The target was a TerB family tellurite resistance protein from an unclassified Fusobacterium, and the sequence used may be just one domain of it.

Target sequence: MLLKQLSNKDKEYFWILTNYLMMADGKIADEEIAIMKEYAEEMEYEKKIEKVSKEEVEKVVENLKSHSPREKRIIYFELLALAFSDLVFADEEKMFLDEVGEKFGISENERNEMIDIVNGLTILYRDIYQFINKNN

Starting binder, a nanobody (VHH): QVQLVESGGGLVQSGDSLRLSCTASGRISPNVLMGWYRQAPGKRRELVADIIGDRDTNYADSVKGRFTISRDNTKDTVYLQMNSLKPEDTAVYYCNAKLLLRGIEYWGKGTQVTVSS

In silico complex, binder last:
């Protein structure tokens, strides 16, 4: 839902970052492909899923450093959501997210708060399901 | 690709304890709802306990005070400590992982727990 608030240029940057995050080992799970297609639809963005170099990513991150804290937080939240879309959260994904967060000026404490917020959404969904299923 | 492997089942006597383990193929994401379900012969599969993160736990009424769900320090394993076991706890116990925001769910193959009187 946050991706619609990005400019067209920032959507392009975000797409590059997601491709790098999900394809670091040259393989991508079907679940990750499905999420990336959902992101493309939300952004109204017609680009293929493809491997990107670290140099391309470094350029994107450098261009984004001067953007507003709001835009950087939107991008970071959506990268976290993608990394947490699978059961397993790989060390390579964690290292990438930490690097991007630092370059965006998002402290470790702030990143932990953002992770707690994502966890909190799952708790609310469990409460919704418990309410729906009560007295069945 | 994603695999959940249960262990720790077996045959025990009423009043005994068992500890079940469920190991994922890596570090479990913080927003995953990990849980234990059980299915006795001729009965429906039922929730036993679940956990989000390290602390947000939920238990079936029939096991409250006797069973404890927890995660290990490496965050790739979820435990079910089962104390004061009763014959009624006899079932196949299944590990489950849910990505509730995505509507995706994974099941282990199950481990048999048998409690004799």
């Amino acid at each position: 839902m946050l991706l619609k608030q990005l400019s067209n240029k920032d959507k392009e940057y975000f797409w590059i970052l997601t491709n790098y995050l999900m394809m670091a080992d040259g393989k991508i799970a079907d679940e990750e492909i499905a999420i990336m297609k959902e992101y493309a639809e939300e952004m109204e963005y017609e680009k293929k899923i493809e491997k990107v170099s670290k140099e391309e990513v470094e350029k994107v991150v450098e261009n984004l450093k001067s953007h507003s804290p709001r835009e950087k937080r939107i991008i970071y939240f959506e990268l976290l959501a993608l990394a947490f879309s699978d059961l397993v959260f790989a060390d390579e994904e964690k290292m990438f997210l930490d690097e991007v967060g630092e370059k965006f000026g998002i402290s470790e404490n702030e990143r932990n708060e953002m992770i707690d917020i994502v966890n909190g959404l799952t708790i609310l969904y469990r409460d919704i399901y418990q309410f729906i299923n009560k007295n069945n | 690709q994603v695999q959940l492997v249960e262990s720790g089942g077996g045959l025990v006597q009423s009043g005994d304890s068992l500890r079940l383990s469920c190991t994922a193929s890596g570090r479990i994401s913080p927003n995953v709802l990990m849980g234990w379900y059980r299915q006795a012969p001729g009965k429906r599969r039922e929730l036993v306990a679940d956990i989000i993160g390290d602390r947000d736990t939920n238990y079936a009424d029939s096991v409250k005070g006797r069973f404890t769900i927890s995660r290990d320090n490496t965050k790739d394993t979820v435990y079910l400590q089962m104390n004061s076991l009763k014959p009624e706890d006899t079932a196949v116990y299944y590990c489950n992982a849910k990505l509730l925001l995505r509507g995706i769910e994974y099941w282990g193959k199950g481990t048999q727990v048998t409690v004799s009187s």

The site spanned helical residues of the target from E31 to E38, A81 to S85 and I115 to Q130, along with the loop from D86 to F89 and the terminal N136. Numbering ran sequentially along each chain, with no antibody scheme. All structures and binding outcomes here are computed predictions, with no measurements behind them. Each design was made by mutating the incumbent, the best nanobody so far, and was compared with it. The first incumbent was the starting sequence, which could not be placed on the target with confidence.

There was reason to expect that N31L+Y106F made binding to the target weaker. The mutations replaced a polar amide in CDR1 with a hydrocarbon and removed a hydroxyl from CDR3, so both gave up hydrogen-bonding groups. Neither this design nor the incumbent had a reliable pose, leaving no contacts to explain the decline.

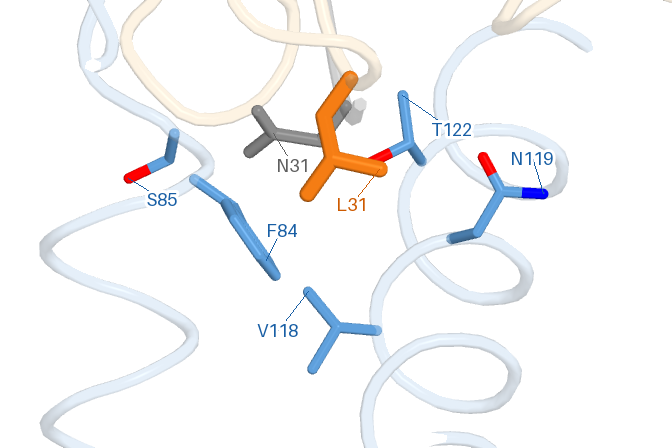
N31L beside target F84, S85, V118, N119 and T122, with the old side chain in gray, the new one in orange and the target's residues in blue. Throughout, dashed lines are the polar contacts of just the one model drawn; a bond that most other predictions lack is treated as absent in the text.

Once I28K+N31W was introduced, the nanobody became a weaker binder in the prediction. CDR1 exchanged a hydrophobic side chain for a charged one and a small amide for a bulky ring. The complex remained unresolved, and the starting sequence was kept.

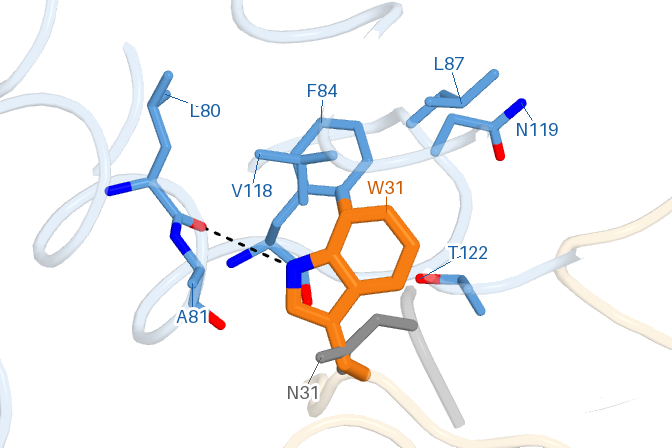
N31W near target F84, L87, V118, N119 and T122, with the old binder laid onto the new pose.

Per the model, S29M+N58H+L101S probably impaired recognition of the target. Each CDR took a mutation, with CDR1 gaining hydrophobic bulk, CDR2 gaining an imidazole and CDR3 losing a leucine. With the placement still uncertain, the loss could not be traced to any of them.

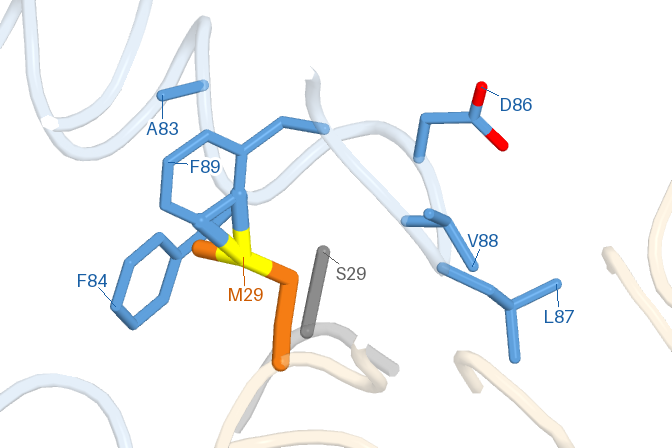
S29M beside target F84, D86, L87, V88 and F89.

For D50T+I52S+R102D, the model expected binding to fall. CDR2 lost an acid and a branched hydrophobic side chain, while a charge in CDR3 turned from positive to negative. Again there was no trustworthy interface to interpret, and the incumbent stayed.

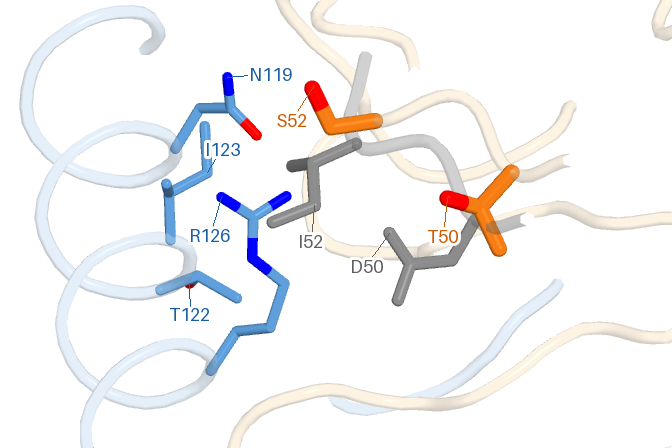
I52S and D50T near target N119, T122, I123 and R126.

The call for K98F+L100G was that predicted binding went up, and this design became the incumbent. With these CDR3 mutations the nanobody settled into a credible pose. F98 lay against target T122, Y125, R126 and Y129, while G100 only grazed target F84, T122 and Y125. A phenyl ring plausibly suited that tyrosine-rich face better than a lysine, whose charge could be unwelcome near target R126. Glycine may have let the loop bend or approach more closely. The two mutations arrived together, so neither could take the credit alone.

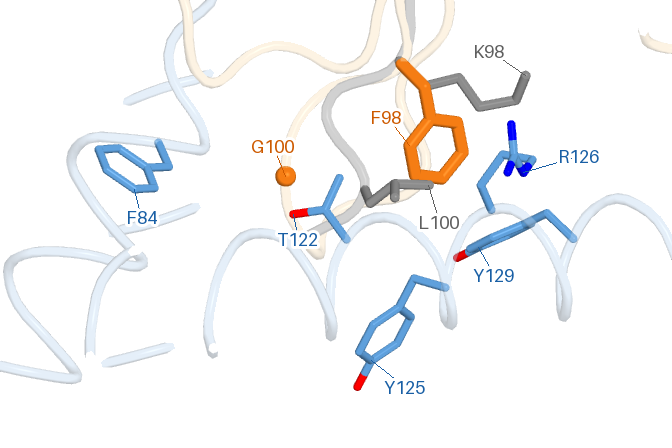
L100G and K98F with target F84, T122, Y125, R126 and Y129, the old binder laid onto the new pose.

The binder bearing L33Y was predicted to underperform the incumbent by a wide margin. In CDR1, L33 had rested against target I123 and R126, and with tyrosine there the complex no longer had a dependable pose. As a lone mutation, this pointed directly at position 33. The likely reading was that leucine fitted a confined space against the helix, where a longer, rigid ring with a hydroxyl could not.

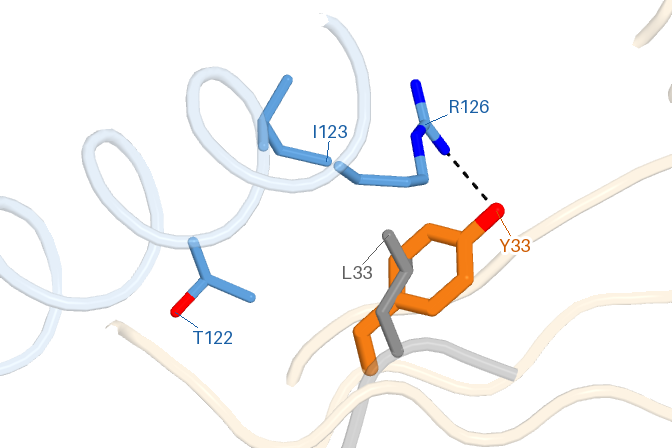
L33Y beside target T122, I123 and R126.

There was reason to expect that R27K+F98L made binding much weaker. In CDR1, R27 had formed a salt bridge with target D91, and F98 had covered the target patch from T122 to Y129. Confidence in the pose vanished. Lysine preserved the charge but lacked arginine's reach and broad hydrogen-bonding group, while leucine offered less flat surface than phenylalanine. Either mutation, or the pair, could have been responsible.

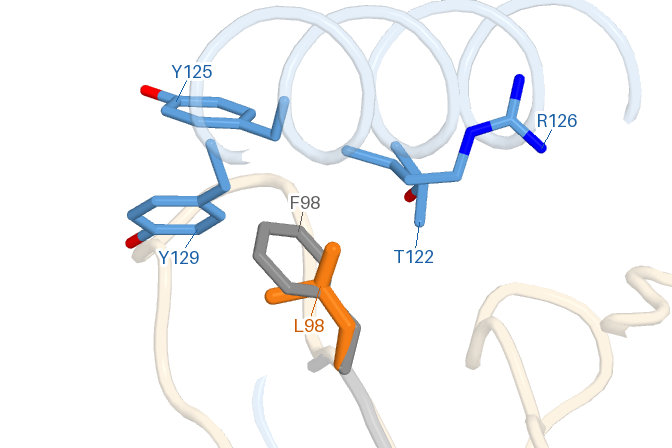
F98L with target T122, Y125, R126 and Y129.

Once I52F+R102Y was introduced, the nanobody became a far weaker binder in the model and lost its defined placement. I52 in CDR2 had nestled against target N119, T122 and I123. R102 in CDR3 had lain along target I35 and S85 and paired its charge with target E38. Tyrosine could not supply that salt bridge, and phenylalanine may have crowded the helix, though the two effects were not separated.

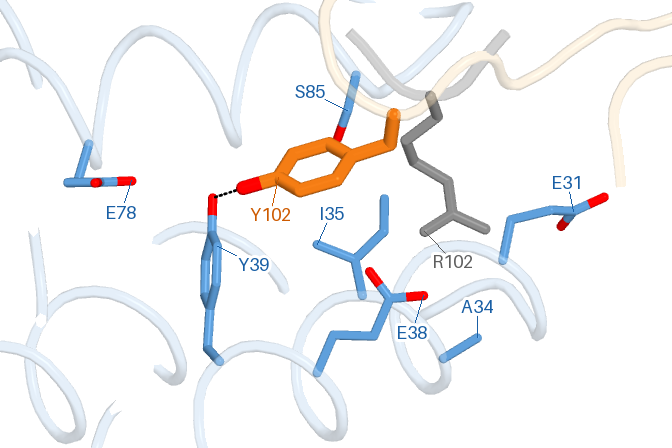
R102Y among target E31, I35, E38, Y39, E78 and S85.

Per the model, I28M+G100L+L101D probably impaired recognition severely, and no convincing pose survived. In the incumbent, I28 of CDR1 touched target L87, G100 sat lightly by the target surface, and L101 met target M1, L121 and Y125. Aspartate put a charge where those largely nonpolar neighbours had been, which is usually costly. The design also restored the leucine at position 100 found in the unplaced starting sequence. Both were reasonable suspects, but I28M could not be cleared.

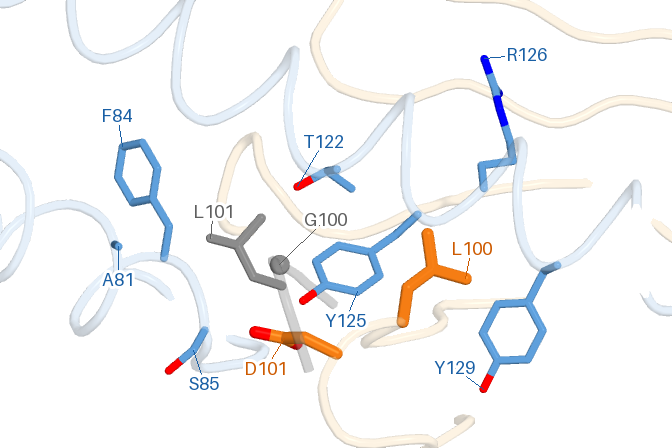
L101D and G100L near target A81, F84, S85, T122 and Y125.

For R27W+L33E+L101Y, the model expected binding to fall steeply. Tryptophan removed the charge that had paired with target D91, glutamate replaced the leucine against target I123 and R126, and tyrosine brought a polar tip to the patch around target L121. The pose became unreliable. Any attraction between E33 and target R126 was evidently not enough to rescue the combination.

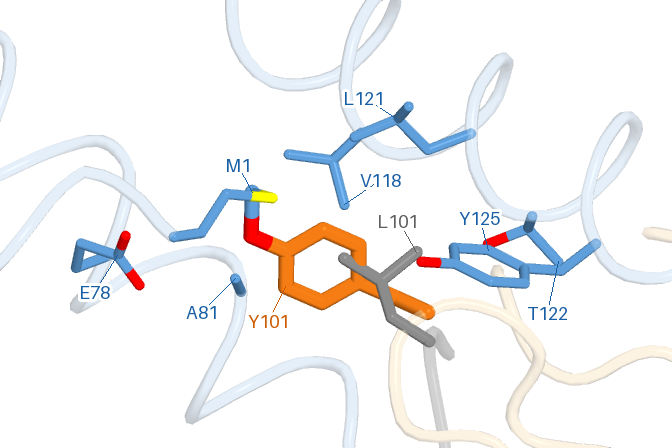
L101Y with target M1, A81, L121, T122 and Y125.

The call for A97V+L101V was that predicted binding stayed about flat, so the incumbent was retained. At CDR3 position 97, valine brushed target L87 just as lightly as alanine had. V101 kept the contact with target Y125 but no longer reached target M1 or L121, and binder V32 lost its contact with target L87. Position 101 thus appeared to tolerate a smaller hydrophobic side chain.

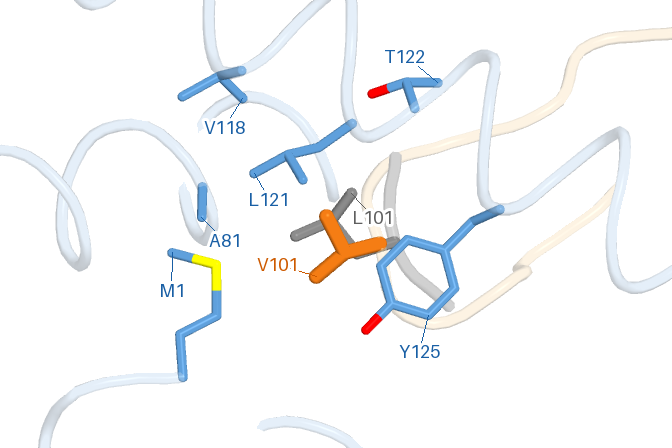
L101V beside target M1, L121 and Y125.

The binder bearing D56R outperformed the incumbent in the prediction and replaced it. D56 in CDR2 had made no lasting contact with the target. R56 formed a salt bridge with target D116, hydrogen-bonded to that residue's backbone, and lay across target N119, G120 and I123. Binder N31 also came into contact with target N119. The gain belonged to this one mutation, but it could have come from the new contacts, from removing a negative charge near target D116, or from both.

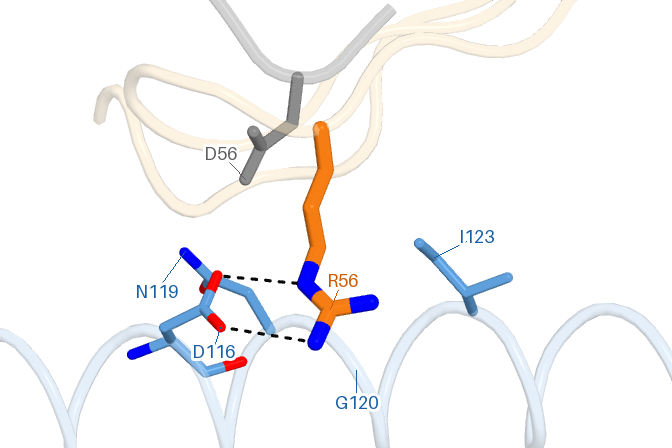
D56R with target D116, N119, G120 and I123.

There was reason to expect that G53S+F98Y+L101F made binding neither stronger nor weaker. S53 in CDR2 skimmed target N119, as glycine had. Y98 held on to target T122, Y125 and R126 and added a hydrogen bond to the backbone of target Y125, but gave up target Y129. F101 extended leucine's contacts with target L121 and Y125 to include target M1, A81 and T122, while binder R56 slipped off target N119. The added contacts brought no net predicted benefit, and the mutations were dropped.

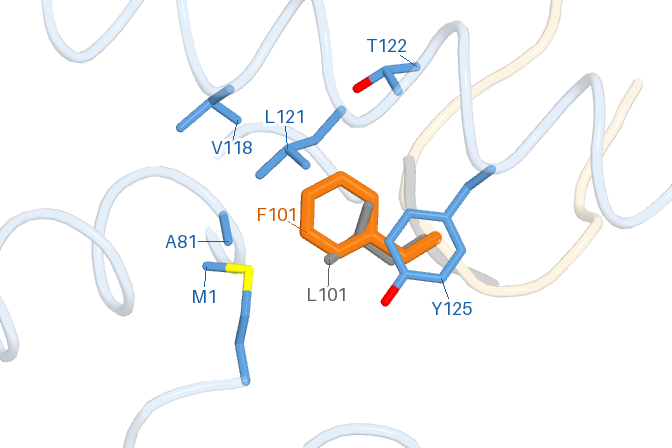
L101F among target M1, A81, L121, T122 and Y125.

Once L33F+G103Y was introduced, the nanobody was predicted to be a much weaker binder, without a settled pose. L33 had sat against target I123 and R126, and G103 in CDR3 had made only glancing contact with target Y129. The result echoed L33Y, suggesting that ring bulk at position 33 was a problem even without a hydroxyl. The large side chain at position 103 might also have contributed.

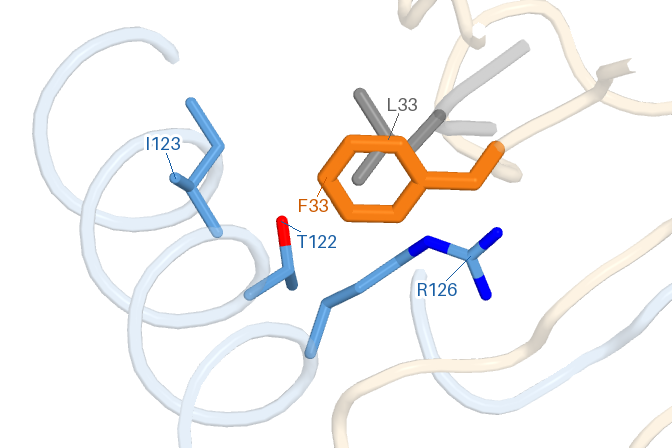
L33F beside target T122, I123 and R126.

Per the model, D50E+F98V probably left recognition of the target intact, and the incumbent stood. E50 in CDR2 preserved the salt bridge that aspartate had made with target R126. V98 touched only target R126 out of the patch that phenylalanine had covered. Binder L101 picked up target T122, while binder I28 lost target L87 and binder R56 lost target N119 and G120. The contacts did not explain why so much could be shed at so little cost. A ring at position 98 was apparently dispensable here, which cautioned against blaming F98L alone for the earlier collapse.

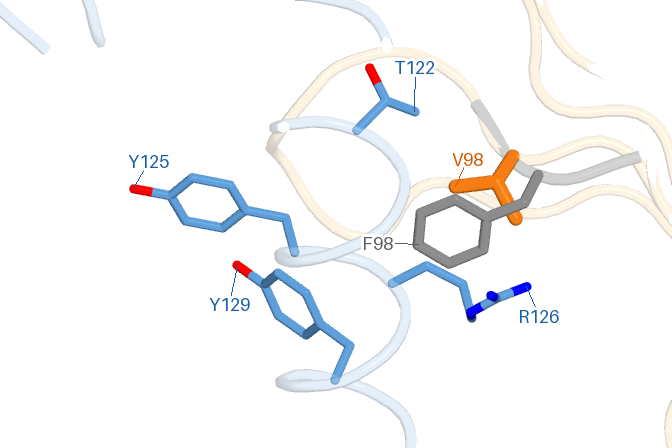
F98V with target T122, Y125, R126 and Y129.

For G53Q+N58Y+E105S, the model expected binding to rise, and this design became the incumbent. Q53 lightly touched target I115 and D116 as well as N119. In CDR2, Y58 leaned on target R126, where asparagine had made no steady contact; aromatic rings often pair well with arginine. Position 105 in CDR3 stayed clear of the target before and after, although losing an acid may have helped near an acid-rich protein.

The surrounding interface shifted too. Binder L33 traded target I123 for T122, and framework L47 gained target R126 and Q130. Hydrogen bonds from binder Y37 to target R126 and from binder R44 to target N135 disappeared. No single mutation could be credited.

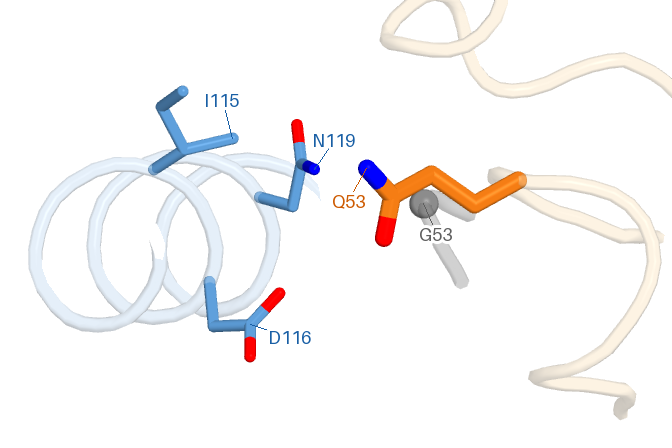
G53Q near target I115, D116 and N119.

The call for R56N+G103P was that predicted binding went up, and both mutations were carried forward. N56 made no steady contact, giving up arginine's salt bridge and hydrogen bond with target D116 and its contact with target I123. P103 sat firmly against target Y129, which glycine had only grazed. Binder T57 gained target I123 and binder F98 regained target T122, while binder I52 lost target I123 and binder L101 lost target Y125.

Proline may have stiffened CDR3 while offering its ring to the tyrosine, though its effect was not isolated. The salt bridge at position 56 was evidently not required in this design. One reading that fitted aspartate, arginine and asparagine alike was that avoiding an acid there mattered more than supplying a base.

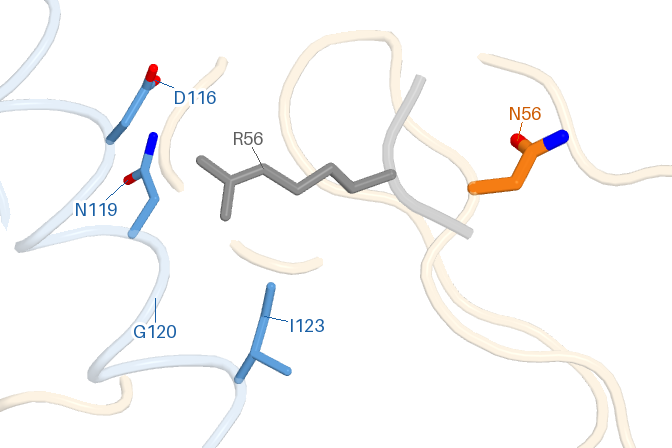
R56N with target D116, N119, G120 and I123.

That design was the best overall, with a confidently modelled interface and far better predicted binding than the start. It differed from the starting nanobody by G53Q+D56N+N58Y+K98F+L100G+G103P+E105S.

Final sequence: QVQLVESGGGLVQSGDSLRLSCTASGRISPNVLMGWYRQAPGKRRELVADIIQDRNTYYADSVKGRFTISRDNTKDTVYLQMNSLKPEDTAVYYCNAFLGLRPISYWGKGTQVTVSS

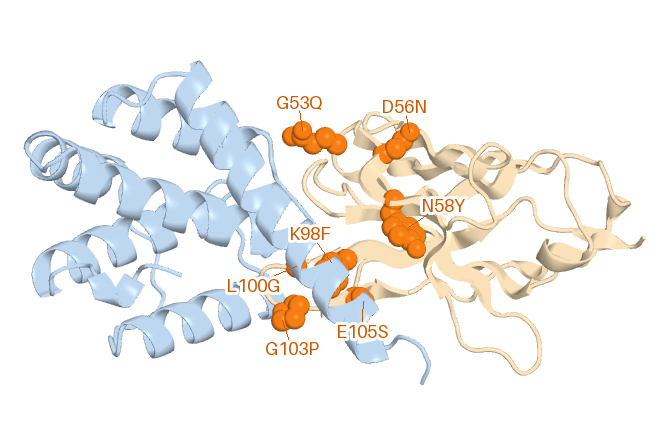
The whole final complex, with the target in pale blue, the binder in pale orange and the side chains that differ from the start as orange spheres.

The predictions favored a binder that covered the target helix from N119 to Y129 with well-fitted, mostly nonpolar side chains. On the binder, that meant leucine at 33, isoleucine at 52, an uncharged residue at 98 (phenylalanine, with tyrosine or valine tolerated) and a hydrophobic one at 101 (leucine, valine or phenylalanine). Glycine at 100 and proline at 103 completed the preferred CDR3. Charge pairing came from an acid at binder position 50 facing target R126 and from binder R102 facing target E38.

In the final model, target L87 formed another anchor, surrounded by binder V2, I28, V32, L99 and Y106 and joined backbone to backbone with binder S29. Binder N31 and Y106 hydrogen-bonded to target N119 and E31, respectively, so polar groups looked worth keeping at both positions.

The predictions argued most clearly against an aromatic ring at binder position 33 and an acid at 56. With less certainty, because those mutations came in combinations, they also disfavored replacing R27 or R102, enlarging I52, restoring leucine at 100, and placing a polar or charged side chain at 101.